# Mutating a minibinder against an Agrococcus jejuensis acetyltransferase

Target, a GCN5-related N-acetyltransferase (possibly one domain of it): MRSHPSPPDGTTDAADSRQPLVSRRAPPYPGCMSESPEVEIVDAAEQGRFELRVGGELVSFVDYADHDGRRAFPHTQTYPEFGGRGYGTQVVRAALDEAVAAGRSVVPSCPFVRAVVQQHPAEYGALVA

Starting binder, 91 residues: SREFMKQFFKENPNPDPGIVGDLLYGEIVKYGFTLEDVEKNPKLKKLYEKYMKLVKELAKDSKNKEKLKEKIIDVFDEFEKALEELKKALQ

Here is the predicted structure of the unmutated complex.
């Protein structure tokens, strides 16, 4: 008669045309005096990039292209007014975390993606072999 | 370190200013700290703000780019040293 209880919080995936990989509040940063806005990261497959949005607004992204069974990341952008708040690092790490979970080989064409791998070699170094 | 930033600028001579800003965030996380830790430490906060001002200048001024990059590298290195000092002081 009854099928199953509602899932606990933090497990609910909203029925969205884009399935967010991460949804949380932005970490505070120096000079920030108000509560942090919502951050969502999605795999925007139609655009071939991972996108990070803050309060619905596109803030940072990392492009990807699949070639010869490898995923290349040729370009990363964080819009200048949002720099230094970790958004570029976060969207790149979300893309690299997905590559780990999917067992992908990665080509870090973008120098920023290379920098993130270098900053976290234990987590991502095997992707680039 | 200085070598990390020199390599980044060598590979990316005309970088997106937002990602230059995010490189400093990457160092904070690498050392196990948060932006809140930076806000609470006056030396780190001052260096963070100095770095971000230089990055904004880089976005605007193509004539002085190489000089600005050197200043950015210097502040990055100073920030990293301050992170090391804080990490040692806590352990």
């Amino acid at each position: 008669m009854r099928s199953h209880p509602s899932p606990p919080d933090g497990t609910t995936d909203a029925a969205d045309s884009r399935q967010p990989l991460v949804s949380r509040r932005a970490p505070p940063y120096p000079g920030c005096m108000s509560e942090s806005p919502e951050v969502e990261i999605v795999d925007a497959a139609e655009q071939g990039r991972f996108e990070l949005r803050v309060g619905g607004e596109l803030v940072s992204f990392v492009d990807y292209a699949d070639h010869d069974g490898r995923r290349a990341f040729p370009h990363t952008q964080t819009y200048p007014e949002f720099g230094g708040r970790g958004y570029g690092t976060q969207v790149v790490r979300a893309a690299l975390d997905e590559a780990v979970a999917a067992g992908r080989s990665v080509v870090p064409s973008c120098p920023f993606v290379r920098a993130v791998v270098q900053q976290h070699p234990a987590e991502y170094g095997a992707l680039v072999a | 370190s200085r070598e990390f930033m020199k390599q980044f600028f060598k590979e990316n001579p005309n970088p997106d200013p937002g990602i230059v800003g995010d490189l400093l965030y990457g160092e904070i996380v690498k050392y196990g700290f948060t932006l809140e830790d930076v806000e609470k430490n006056p030396k780190l906060k001052k260096l963070y703000e100095k770095y971000m001002k230089l990055v904004k200048e880089l976005a605007k001024d193509s004539k002085n780019k190489e000089k600005l990059k050197e200043k950015i590298i210097d502040v990055f290195d100073e920030f990293e040293k301050a992170l090391e000092e804080l990490k040692k002081a806590l352990q």

The site on the target includes a strand (T76 to T78), a short helix around P80, and a glycine-rich loop (G83 to G86) leading into the helix at Y87 to T89. It also takes in a loop from P28 to G31 and a helix from P111 to Q119.

Nothing here is measured in a lab: both the structures and the outcomes are computed. Each round mutates the incumbent, the best design so far, and is compared with it. Mutated positions always belong to the binder.

## Round 1: E39->Q

E39, in binder helix 3, rests on target P30 and hydrogen-bonds to the backbone of G31. Does E39->Q leave binding intact?

Prediction: Yes, binding should be essentially untouched, and the starting design remains the incumbent. Glutamine keeps the contact with P30 but loses the hydrogen bond, which suggests that neither the bond nor the charge matters much here.

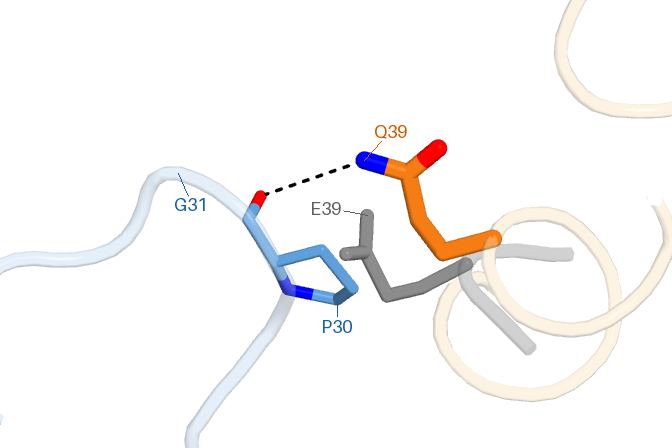
E39->Q beside P30 and G31, with the old side chain in gray, the new one in orange and target residues in blue. The close-ups each come from a single predicted structure, whose polar contacts are dashed; some don't hold up in repeat predictions, and the text doesn't count them.

## Round 2: F4->Y

F4, in binder helix 1, lies against target A115 and Q119. For binding, is F4->Y one to keep or toss?

Prediction: Toss; modelled binding worsens. Tyrosine leaves both partners and only grazes target Q118, while binder D22 loses its bonds to the target backbone at R85 and G86. The added hydroxyl may keep the ring from settling where phenylalanine sits.

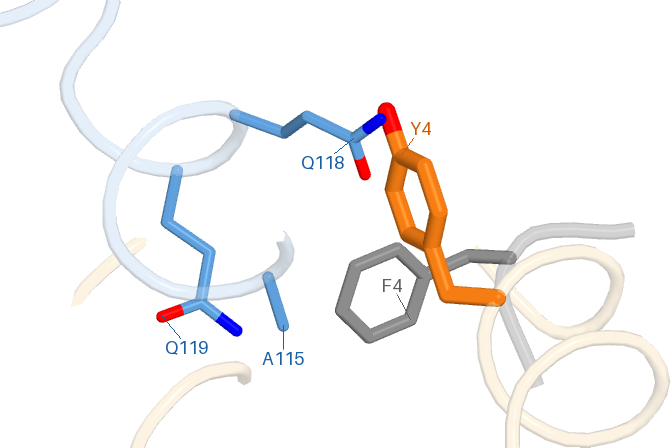
F4->Y with target A115, Q118 and Q119.

## Round 3: D16->N

D16, in the loop before binder helix 2, touches target Q77 and hydrogen-bonds to the backbone of T78. Could D16->N weaken the interaction?

Prediction: Unlikely; it should stay similar, so D16 is retained. Asparagine makes the same contacts. It has nearly the same shape and can still accept a hydrogen bond, so the charge appears dispensable.

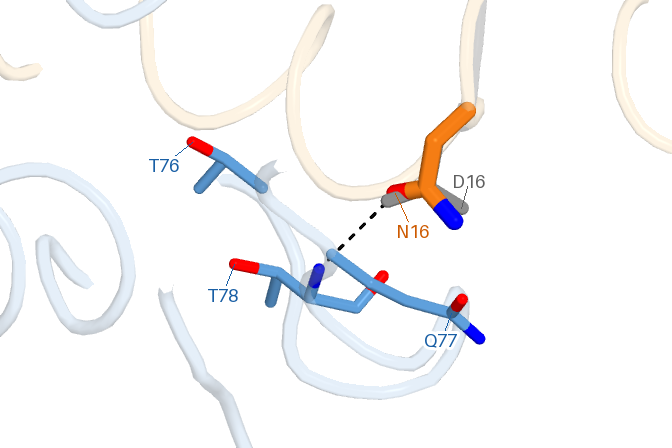
D16->N with target T76, Q77 and T78.

## Round 4: N12->Y + D22->Q

Binder loop residue N12 touches target P111. D22, in helix 2, hydrogen-bonds to target T78, T89 and the backbone of G84, R85, G86 and G88, and also lies against F112. How would N12->Y + D22->Q change the interaction?

Prediction: It would weaken it greatly, and the pair is discarded. The binder can no longer be placed on the target with confidence, so there are no new contacts to interpret. Removing a charge so well supplied with hydrogen bonds is a plausible cause, but the bulky tyrosine could also be responsible.

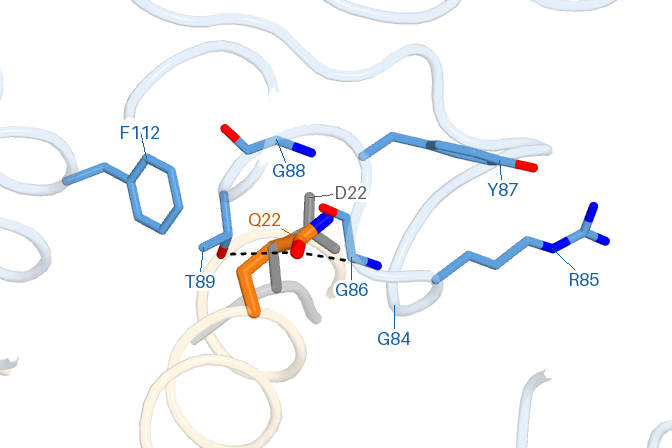
The D22->Q mutation with target G84 to T89 and F112.

## Round 5: F4->W

Binder F4 again starts out against target A115 and Q119. Is F4->W an upgrade over the incumbent for binding?

Prediction: No, it is a sideways move, and F4 stays. Tryptophan holds both contacts and adds a hydrogen bond to target Q118, with no evident benefit. Set beside tyrosine, it suggests that a larger ring is acceptable provided it still covers A115 and Q119.

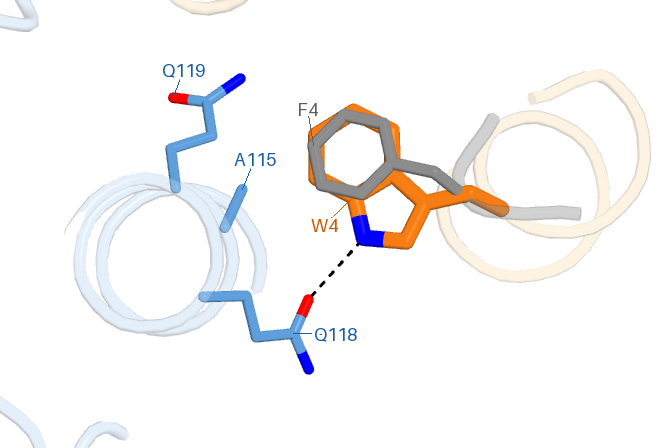
F4->W with target A115, Q118 and Q119.

## Round 6: L35->P

L35, in binder helix 3, nestles against target P28, Y29, P30 and R85. Does L35->P leave binding intact?

Prediction: Yes, modelled binding hardly moves, and the incumbent stands. Proline loses R85 but keeps the other partners. Binder Y25 leaves target T89 and gains a hydrogen bond to the P28 backbone, and both Y25 and binder I28 now touch P30. These gains may offset the losses. Position 35 is also near the start of its helix, where proline is usually easiest to accommodate.

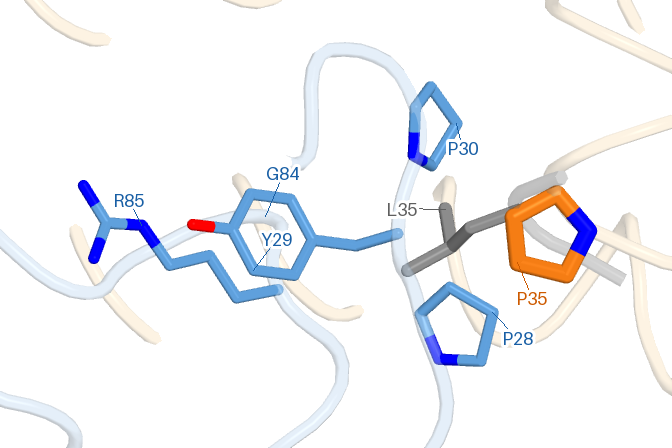
L35->P with target P28, Y29, P30, G84 and R85.

## Round 7: F4->R

The ring of binder F4 covers target A115 and Q119. Should F4->R be kept or tossed, as far as binding goes?

Prediction: Toss it; binding is expected to worsen. Arginine finds no lasting contact with the target. A flexible, charged chain is probably a poor substitute for a flat, nonpolar face on this helix.

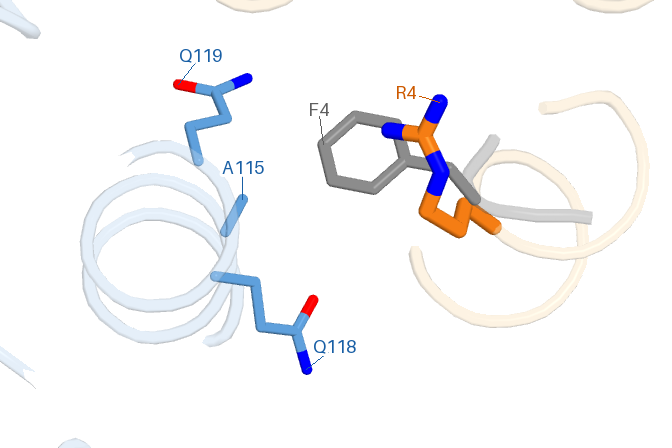
F4->R with target A115, Q118 and Q119.

## Round 8: E27->F

E27, in binder helix 2, hydrogen-bonds to target Q119. Could E27->F weaken the interaction?

Prediction: Probably not; it should stay about the same, and E27 remains. Phenylalanine only brushes Q119, and binder F4, N12 and D22 lose their respective contacts with target Q119, P111 and R85. Since all this costs little, the E27 hydrogen bond seems optional.

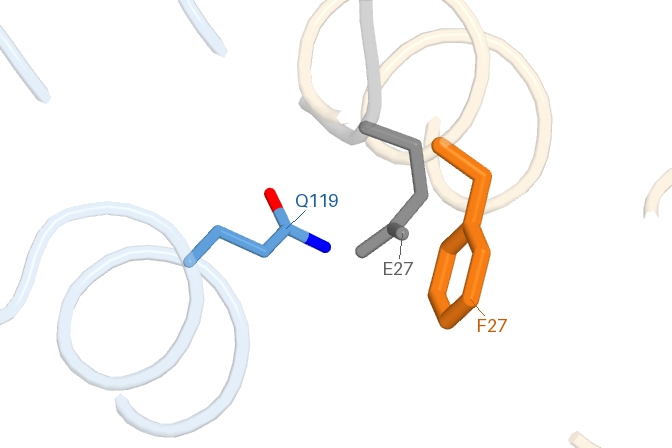
E27->F with target Q119.

## Round 9: F8->R

F8, in binder helix 1, sits on target P111 and F112. What would F8->R do to the interaction?

Prediction: It would weaken it, so F8 is kept. Arginine shifts onto target A115 and hydrogen-bonds to Q118, but brings its positive charge close to R114. Binder N12 also loses P111. Trading nonpolar packing for a like-charge encounter likely costs more than the new bond returns.

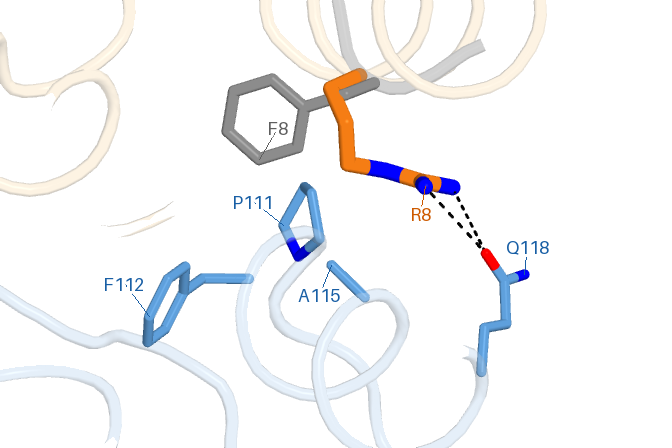
F8->R with target P111, F112, A115 and Q118.

## Round 10: E27->R

Binder E27 makes its hydrogen bond to target Q119. Does E27->R improve on the incumbent's binding?

Prediction: No, it is a downgrade and is dropped. Arginine scarcely reaches Q119, binder F4 loses that residue too, and D22 loses its bonds to the target backbone at R85 and G86. Phenylalanine gave up the Q119 bond without penalty, so that loss alone is an unlikely cause. Added positive charge may be unwelcome at a site that carries R85 and R114.

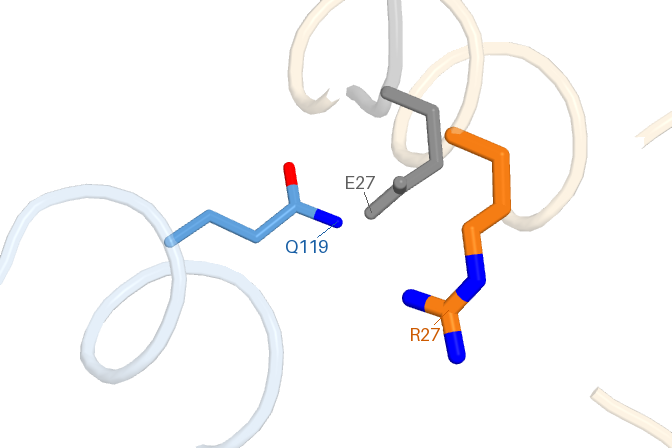
E27->R with target Q119.

## Round 11: Y48->M

Y48, in binder helix 4, leans on target P30 and hydrogen-bonds to the backbone of G84. Does Y48->M leave binding intact?

Prediction: No, it is expected to impair binding, and Y48 stays. Methionine makes only slight contact with G84, and new contacts from binder F4 to target Q118 and binder K30 to target Q119 do not compensate. Tyrosine probably suits this spot because its ring and hydroxyl together bridge two target loops.

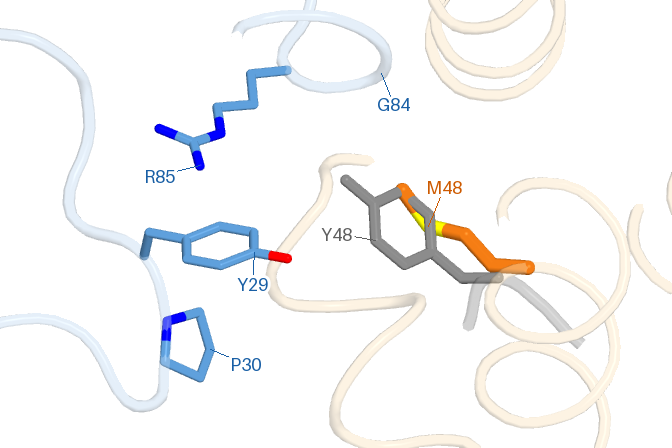
Y48->M with target Y29, P30, G84 and R85.

## Round 12: D22->E

Binder D22 hydrogen-bonds to target T78, T89 and the backbone of the glycine-rich stretch from G84 to G88. Keep or toss D22->E, judged on binding?

Prediction: Keep; modelled binding improves, and this design becomes the incumbent. Glutamate bonds to the target backbone all the way from G84 to T89, now including Y87, and to the T89 side chain, though no longer to T78. Binder G18 gains a backbone bond to target T78, while F4 and E27 lose Q119.

Backbone NH groups at the start of a helix make a natural cradle for a negative charge. The extra methylene likely lets the carboxylate sit more fully within it.

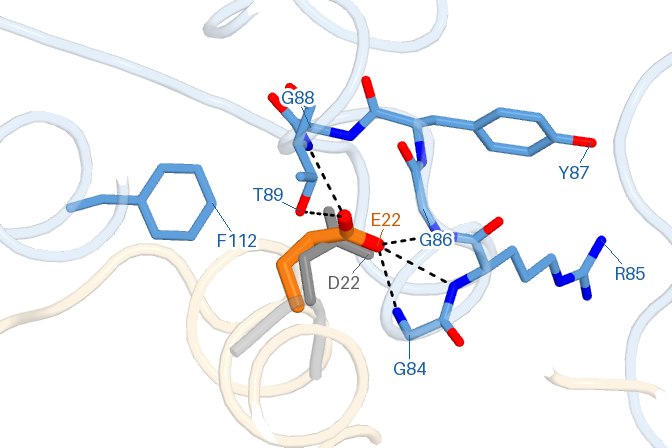
D22->E with target G84 to T89 and F112.

## Round 13: I19->D

In the incumbent, which now carries E22, I19 of helix 2 lies against target T76, Q77 and F112. Could I19->D weaken the interaction?

Prediction: Unlikely; it should strengthen it, and D19 joins E22 in the new incumbent. Aspartate hydrogen-bonds to target T76 and T78 while still touching F112. Binder F4 gains target Q118 and Q119, although the G18 bond to T78 disappears. The threonines offer polar partners that isoleucine cannot use, which probably repays the cost of placing a charge here.

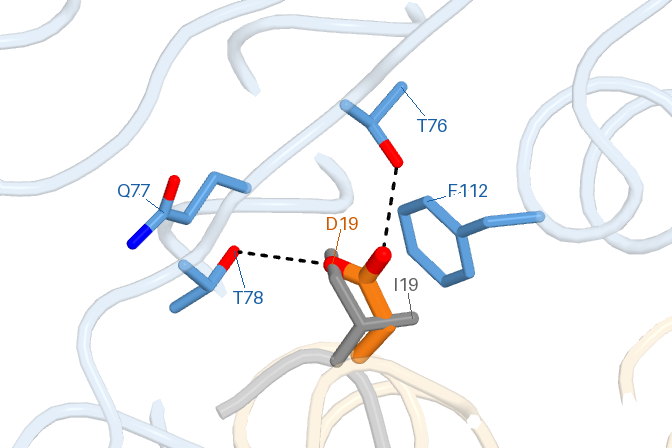
I19->D with target T76, Q77, T78 and F112.

## Round 14: F4->N + E11->Y

In binder helix 1, F4 now contacts target A115, Q118 and Q119, while E11 touches P111 and forms a salt bridge with R114. How would F4->N + E11->Y change the interaction?

Prediction: It would weaken it, so neither mutation is carried forward. Both new side chains fail to hold on to the target, and binder F8 loses target F112. Helix 1 appears to loosen, but the blame cannot be divided between the missing ring and the missing salt bridge.

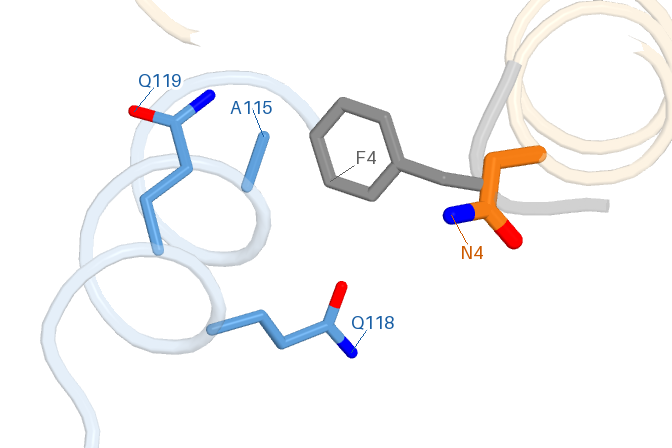
The F4->N mutation with target A115, Q118 and Q119.

## Round 15: G21->M

G21, in binder helix 2, only skims target G83 and G84. Is G21->M an upgrade for binding?

Prediction: No, it comes out level, and the incumbent is unchanged. Methionine settles against target P80 and G83, and binder P17 also reaches P80, while binder Y25 loses G84. There is evidently room for a side chain, but filling it seems to add little by itself.

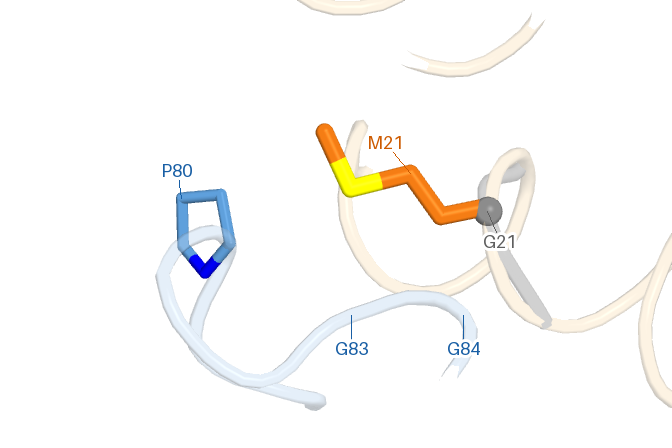
G21->M with target P80, G83 and G84.

## Round 16: N12->D + G21->M

Binder N12 touches target P111 from its loop, and G21 lies just within reach of G83 and G84. Does N12->D + G21->M leave binding intact?

Prediction: Yes, and it should improve it, so both mutations enter the incumbent. M21 makes the same contacts as in round 15, and D12 touches P111 just as asparagine did. Because G21->M alone was neutral, the gain points to N12->D, though it may depend on M21. The contacts do not explain it; longer-range attraction to target R114 is one possibility.

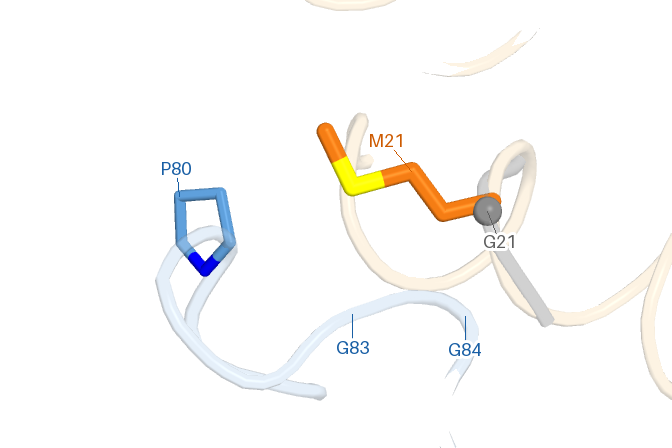
The G21->M mutation of this pair with target P80, G83 and G84.

## Round 17: G18->M

G18, near the start of binder helix 2, sits at the edge of contact with target T78, P80 and G83. Is G18->M one to keep or toss for binding?

Prediction: Toss; modelled binding is far worse. The binder adopts a different pose, with M18 against target F112, A115, V116 and Q119. Glycine's light contact probably reflects a gap too tight for a large side chain, so methionine displaces the binder.

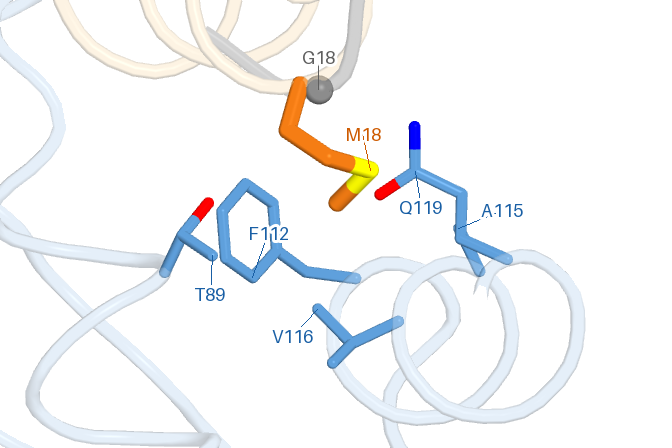
G18->M with target T89, F112, A115, V116 and Q119, with the old binder laid onto the new pose.

## The best design

The best design comes from round 16 and carries N12->D + I19->D + G21->M + D22->E. Its predicted binding is far better than that of the starting design, and its interface is modelled with confidence.

Final sequence: SREFMKQFFKEDPNPDPGDVMELLYGEIVKYGFTLEDVEKNPKLKKLYEKYMKLVKELAKDSKNKEKLKEKIIDVFDEFEKALEELKKALQ

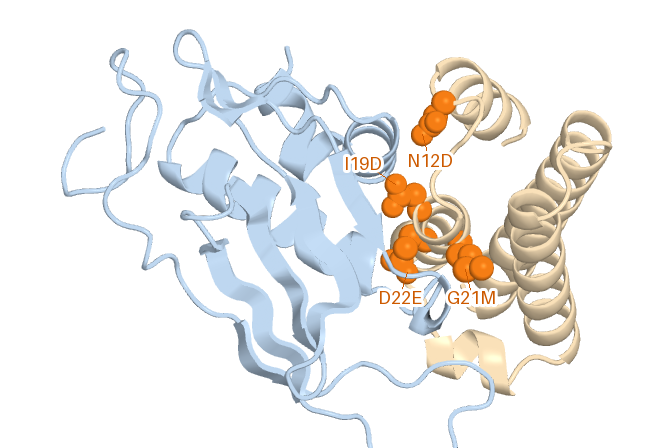
The whole final complex, with the target in pale blue, the binder in pale orange and side chains that differ from the start as orange spheres.

## What this target wants

The predictions favor an acidic side chain at binder position 22, glutamate over aspartate, held by the target backbone from G84 to T89. They also favor aspartate at 19, facing the threonines of the target strand, and aspartate at 12 near P111, at least alongside M21.

Around this polar center, they favor aromatic rings: phenylalanine or tryptophan at 4 over target A115 and Q119, phenylalanine at 8 on P111 and F112, and tyrosine at 48 between P30 and G84. The salt bridge from binder E11 to target R114 persists in the best design, but its worth is not tested alone. Positions 16, 21, 35 and 39 tolerate the substitutions tried, and 27 accepts phenylalanine.

The predictions disfavor arginine at 4, 8 or 27, tyrosine at 4 and methionine at 48. The combinations N12->Y + D22->Q and F4->N + E11->Y are also best avoided. Position 18 is best left as glycine, since a bulky residue there is predicted to upset the whole pose.